# Design review: an antibody Fv against a tRNA-binding domain

The target was the tRNA-binding domain of the phenylalanine--tRNA ligase beta subunit from Helicobacter hepaticus. Its site consisted mostly of loops bearing both acidic and basic side chains.

Target sequence: LKMPQKVVVGKILSLTPHPDADKLNVCKVSIGSQELQIVCGANNVKANQYVAVALEGAVIPHTKSGEIVIKQTNLRGIESCGMLCSSVELGLPKINDGIMVLDSTAGHLELGVELG

Starting design: VH: EVQLLESGGGLVQPGGSLRLSCAASGFTVDDYGMSWVRQAPGKGLEWVSSIDDQRGSTYYADSVKGRFTISRDNSKNTLYLQMNSLRAEDTAVYYCARIDGYYYSDDYALAVWGQGTTVTVSS VL: QAVLTQPASLSASPGASASLTCTLRSGLNVRKAMIYWYQQKPGSPPQYLLRYYSDSDKQQGSGVPSRFSGSKDASANAGILLISGLQSEDEADYYCMIDDKYLLVFGGGTKLTVL

This is the structural model for those sequences.
């Protein structure tokens, strides 16, 4: 199993609609040690989900744009400091339509722990 | 190689129907938003319809709403435009285009286009 | 009132620059819009050139030369396509587009002539 480095467990604390984008939500995401603002356009984002968070410097191999390196960026004027990944983007079988939602009932999800 | 190939155009009388097809290769049609864009002879581009990449929500220009239906068949990797109640002003070249963004982005760039199929609506 | 207004034609000399405008109607704010640009030559489908929201949120289309660039003129409520170092092959129709509530809207297009 070849998981990208710098992909960690996070929790979506809250989200609000992006003011200038119809698909996007501005998410507040905890990785335990800090809270990150991450902009995401997936339909399945909701508060209290455990998610795969690609941090700055992560190399995500299977996006629709190919391999990308995560960096702080602006999405229609709102800063995004990471990416909420789908399972397919990480090289896993498709789990959800949208971002990968981790099963918190499995009992070992610790915020900030690398998935690999 | 990513490609789109439209077919199904032709001559049709006002009030008639026609179904356009757009065969996709090099990618899965269900993974991207897709659009139909038309261009009447000697005129500019006009967006007709889109289907999104997540739940398949569909959107239509006011000029075609209620008459045209966008859909896709993932088993054939094909996008369709069912056109009913055709009018002379629907005469155009119809292009299929892929929306370059994906479900985390709000990017509607039409980065891949087919060569178009011609629809002529005339008595 | 059209949603996007482009001048019907524009002429410029080889080696010069052309500035093509795309004006949003009253009620829309160019500062809040992503502006997409397309080139179309006779007998061919359009080709995506670039999109521009801001200097920190823009994208060049695949294979599109850097002499094509986007910007905005907020006082005119307009997106701008700048083509520098004009070449004869830049003679084409140019369309702007925006997205608005999941709907896509094209401008009427500008025919650029390179004399």

All structures and binding effects described here were computed rather than measured. Numbering runs sequentially along each chain, and residues without a heavy-chain or light-chain label belong to the target. In the starting model, the heavy chain met G41–N43 and K64, while both chains engaged D20–L24 and R76. The starting design was the first running best.

1. This mutant combined heavy-chain Y102R with light-chain D99A. The tyrosine had rested against K64, and the aspartate had formed a salt bridge with R76 while lying near D22. The pair made for a far worse predicted binder. No reliable binding pose emerged, plausibly because the mutations removed a salt bridge and put a positive charge beside K64.

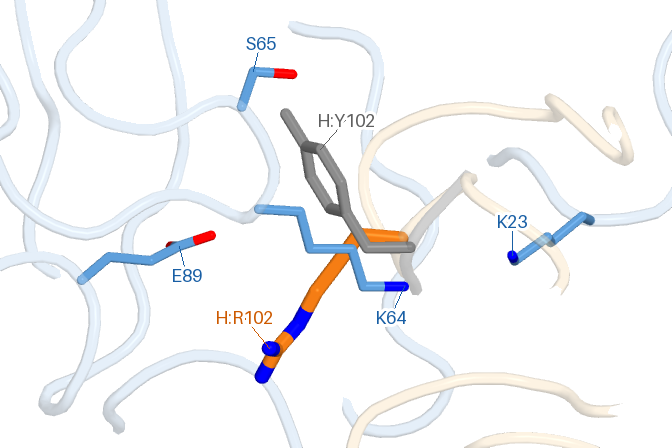
Heavy-chain Y102R near K23, K64, S65 and E89, with the old side chain gray, the new one orange and target residues blue. In every panel, a dashed line is a polar contact in that particular model; a bond that most other predictions lack is treated as absent in the text.

2. Heavy-chain Y104F came with light-chain M34D. The tyrosine had touched A42, M83 and I99, and the methionine had lain against R76. The mutant was predicted to perform far worse than the running best and could not be placed confidently. Burying an aspartate where methionine had packed may have cost more than losing a hydroxyl, though neither mutation was tested alone.

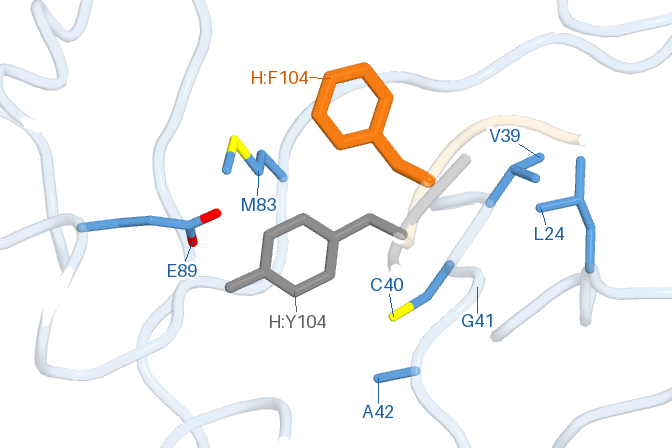
Heavy-chain Y104F with target G41, A42 and M83.

3. Heavy-chain Q54E was paired with light-chain Y53R. The glutamine had hydrogen-bonded to the G41 and N43 backbone, and the tyrosine to D20 and the R76 backbone. The modelled complex appeared far less stable than the running best, with no dependable pose. Glutamate cannot donate hydrogen bonds as glutamine does, and arginine might repel R76, so either could have contributed.

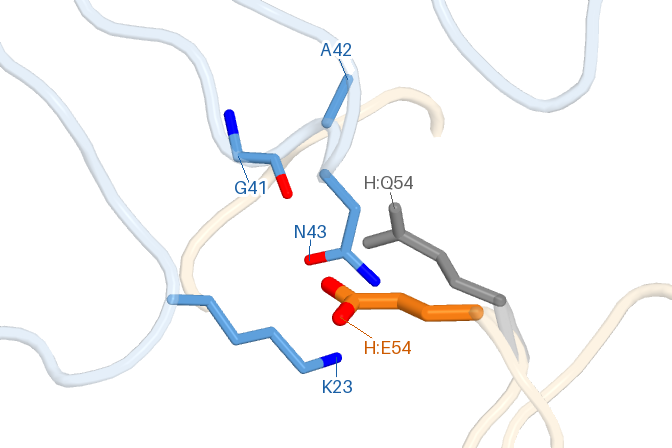
Heavy-chain Q54E, laid onto the earlier design's pose, with target G41, A42 and N43.

4. Heavy-chain R55Q and light-chain K32N replaced an arginine that grazed N43 and a lysine that touched D20. The predicted outcome for target engagement was a large loss. The pose was uncertain. Losing positive charge near D20 may have mattered, but these modest contacts did not explain so large an effect.

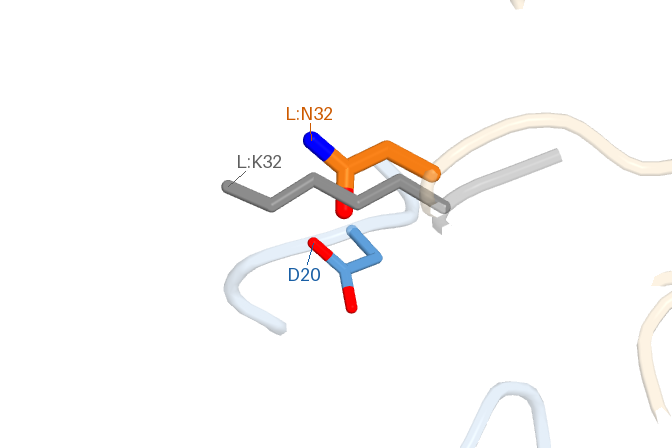
Light-chain K32N with target D20.

5. Heavy-chain Y103L and heavy-chain S105Y altered CDR-H3, where the tyrosine had contacted A42 and G98 and the serine had brushed K23 and L24. They made for an essentially unchanged predicted binder and were not kept. The leucine scarcely reached G41, while the new tyrosine met L75, so lost and gained packing may have balanced.

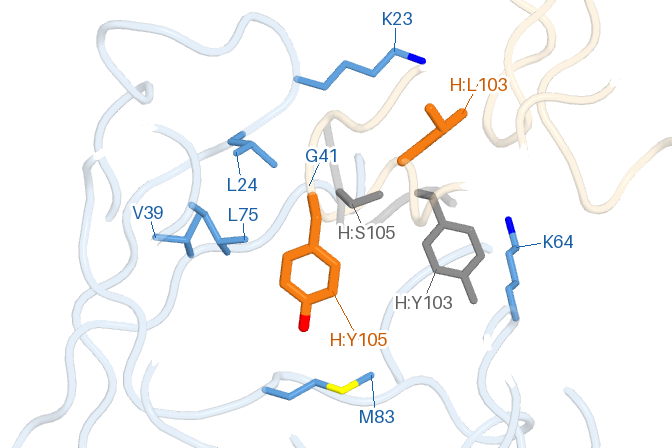
Heavy-chain Y103L and S105Y with target K23, L24, G41 and L75.

6. Heavy-chain Y102F and light-chain Y36N replaced tyrosines that, respectively, leaned on K64 and hydrogen-bonded to R76. In prediction, the mutant performed on par with the running best, which stayed in place. The phenylalanine skimmed K23, K64 and S65, and the asparagine made no lasting target contact. That hydrogen bond to R76 therefore seemed dispensable here.

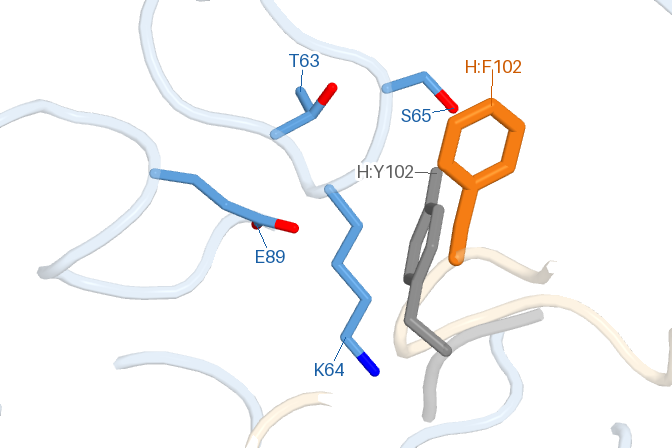
Heavy-chain Y102F with target T63, K64 and S65.

7. Heavy-chain D106I and light-chain D99S changed aspartates that both formed salt bridges with R76. The former had also nestled among A21, K23 and L24 and hydrogen-bonded to the D22 backbone. The computed complex appeared far less stable than the running best. No credible pose was found, perhaps because R76 lost both acidic partners and isoleucine could not bond to the loop backbone.

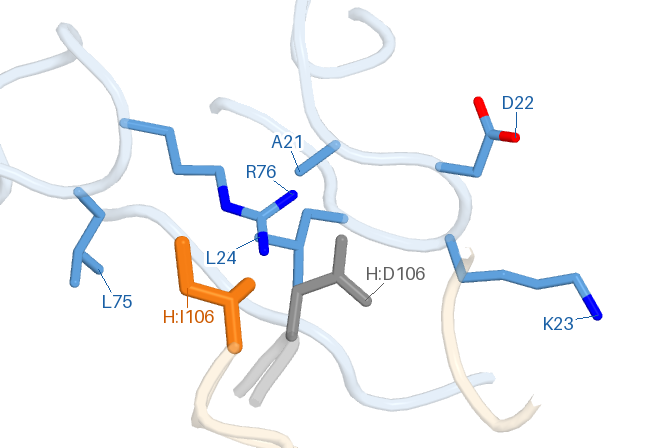
Heavy-chain D106I with target A21–L24 and R76.

8. Heavy-chain R55K, at the fringe of N43, accompanied heavy-chain D106G, at the aspartate spanning A21–L24 and R76. The outcome for predicted engagement was a loss. The lysine still only grazed N43, and the glycine retained just a backbone hydrogen bond to R76. Losing the hold on the A21–L24 loop probably outweighed a new salt bridge between light-chain K32 and D20.

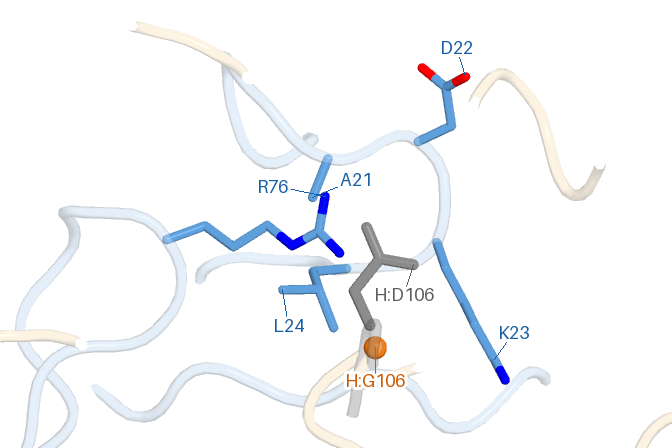
Heavy-chain D106G with target A21–L24 and R76.

9. Heavy-chain Q54Y and light-chain D99A replaced the glutamine bonded to the G41 and N43 backbone and an aspartate paired with R76. They made for a far worse predicted binder, without a trustworthy pose. Every mutant lacking light-chain D99 fared this badly, suggesting that its salt bridge mattered, although the bulky tyrosine could also have interfered.

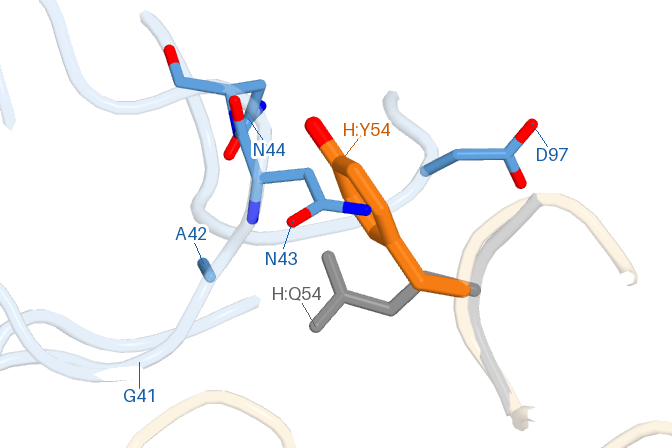
Heavy-chain Q54Y, laid onto the earlier design's pose, with target G41–N44 and D97.

10. Heavy-chain R55S and heavy-chain D106E, still on the starting design, changed the arginine skirting N43 and the aspartate between A21–L24 and R76. The mutant was predicted to perform better and became the running best. The glutamate lacked the R76 salt bridge but hydrogen-bonded to the backbone of both D22 and K23, despite the nearby D22 charge. Heavy-chain D52 gained a salt bridge with K23, and the serine remained marginal. The longer acid probably suited this loop better, though its effect was not isolated.

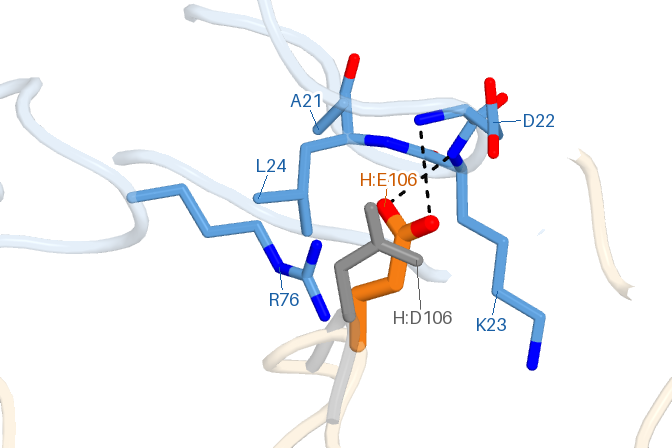
Heavy-chain D106E with target A21–L24 and R76.

11. Light-chain Y53W and light-chain S56L replaced CDR-L2 residues that had hydrogen-bonded to the R76 backbone and to N74, respectively. The modelled complex appeared more stable than the running best, and both mutations were carried forward. Those hydrogen bonds disappeared, but the tryptophan lay against D20 and R76 and the leucine against N74. Larger nonpolar surfaces may have compensated, although heavy-chain contacts around G41 also shifted.

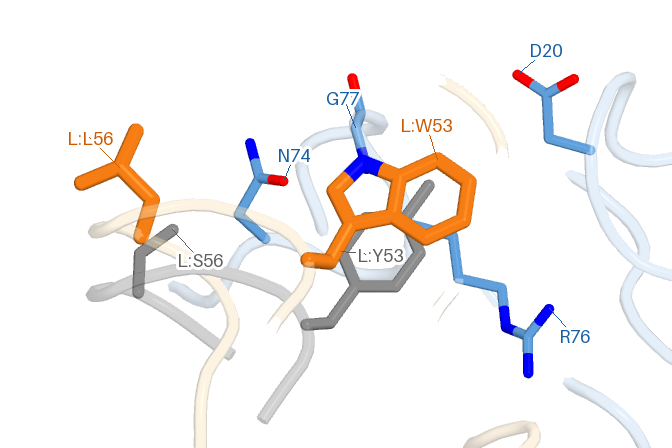
Light-chain Y53W and S56L with target D20, N74 and R76.

12. Heavy-chain Y104M came with light-chain Y102R. The first tyrosine had rested on M83, while the second had touched D22 and K23 and hydrogen-bonded with D22. The predicted outcome for engagement was no appreciable change, and neither mutation was kept. Both replacements preserved those contacts, suggesting that neither position required an aromatic ring.

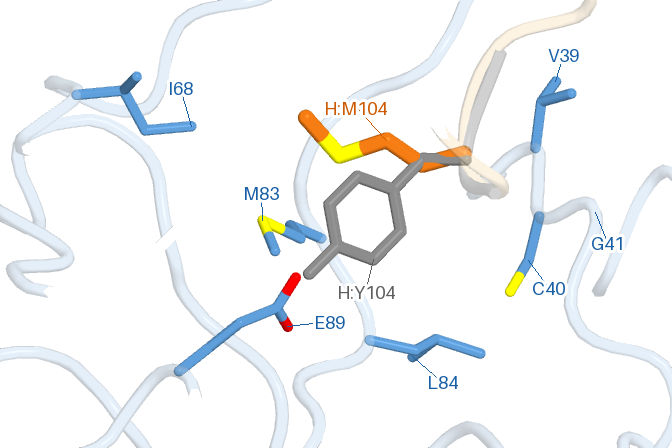
Heavy-chain Y104M with target G41, I68 and M83.

13. Heavy-chain Y102E and light-chain Y102L replaced one tyrosine lying along T63–S65 and another against D22 and K23. The pair made for a better predicted binder, the new running best. The glutamate kept hydrogen bonds to T63 and S65 and added others to the K64 and S65 backbone, despite nearby E89. The leucine still touched D22 and K23, and heavy-chain G101 gained a backbone hydrogen bond to K64. A carboxylate accepting bonds from backbone amides plausibly helped, but the leucine may have shared the credit.

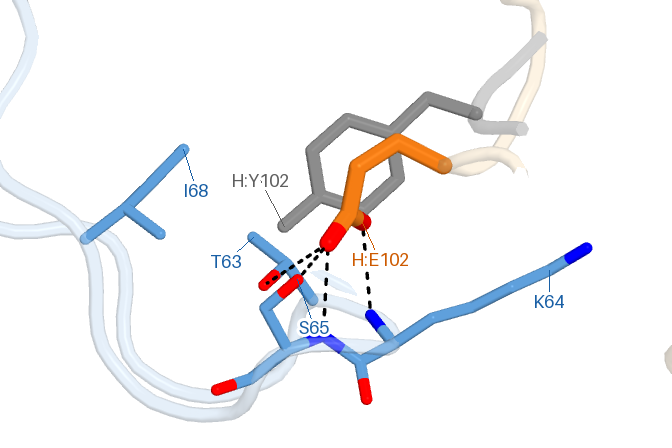
Heavy-chain Y102E with target T63, K64 and S65.

14. Heavy-chain G101N and heavy-chain Y108F changed a glycine whose backbone bonded to K64 and a tyrosine that touched K23. The computed complex appeared about as stable as the running best, and the mutations were dropped. Both contacts persisted, presumably because neither depended on the atoms changed.

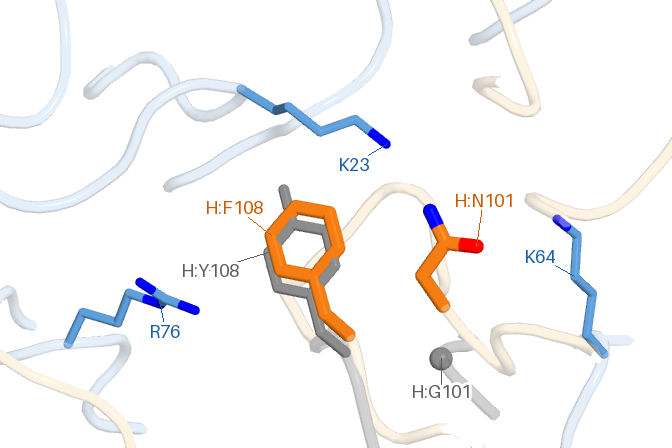
Heavy-chain G101N and Y108F with target K23, K64 and R76.

The best design overall was mutant 13, predicted to bind far better than the start and modelled with a confident interface. It carried heavy-chain R55S, Y102E and D106E, and light-chain Y53W, S56L and Y102L.

Final design: VH: EVQLLESGGGLVQPGGSLRLSCAASGFTVDDYGMSWVRQAPGKGLEWVSSIDDQSGSTYYADSVKGRFTISRDNSKNTLYLQMNSLRAEDTAVYYCARIDGEYYSEDYALAVWGQGTTVTVSS VL: QAVLTQPASLSASPGASASLTCTLRSGLNVRKAMIYWYQQKPGSPPQYLLRYWSDLDKQQGSGVPSRFSGSKDASANAGILLISGLQSEDEADYYCMIDDKLLLVFGGGTKLTVL

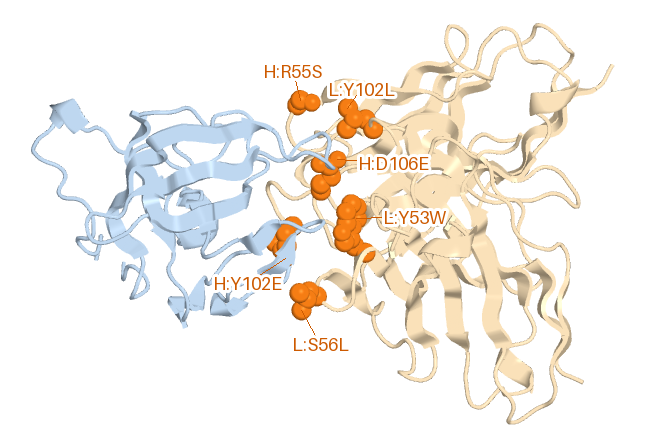
The final complex, with the target pale blue, the binder pale orange and side chains that differ from the start as orange spheres.

The predictions favored acidic side chains that reached the target's loop backbones: glutamate at heavy-chain 106 for D22 and K23, and at heavy-chain 102 for K64 and S65. Around R76 and N74, they favored aspartate at light-chain 99, with methionine, tryptophan and leucine packing at light-chain 34, 53 and 56. Heavy-chain Q54 and light-chain K32 seemed worth keeping, whereas heavy-chain 104 and light-chain 102 tolerated nonaromatic residues. Because mutations always came in pairs, these assignments remained inferences. On that footing, the predictions disfavored removing the acids at heavy-chain 106 or light-chain 99, placing arginine at heavy-chain 102 or light-chain 53, and putting aspartate at light-chain 34.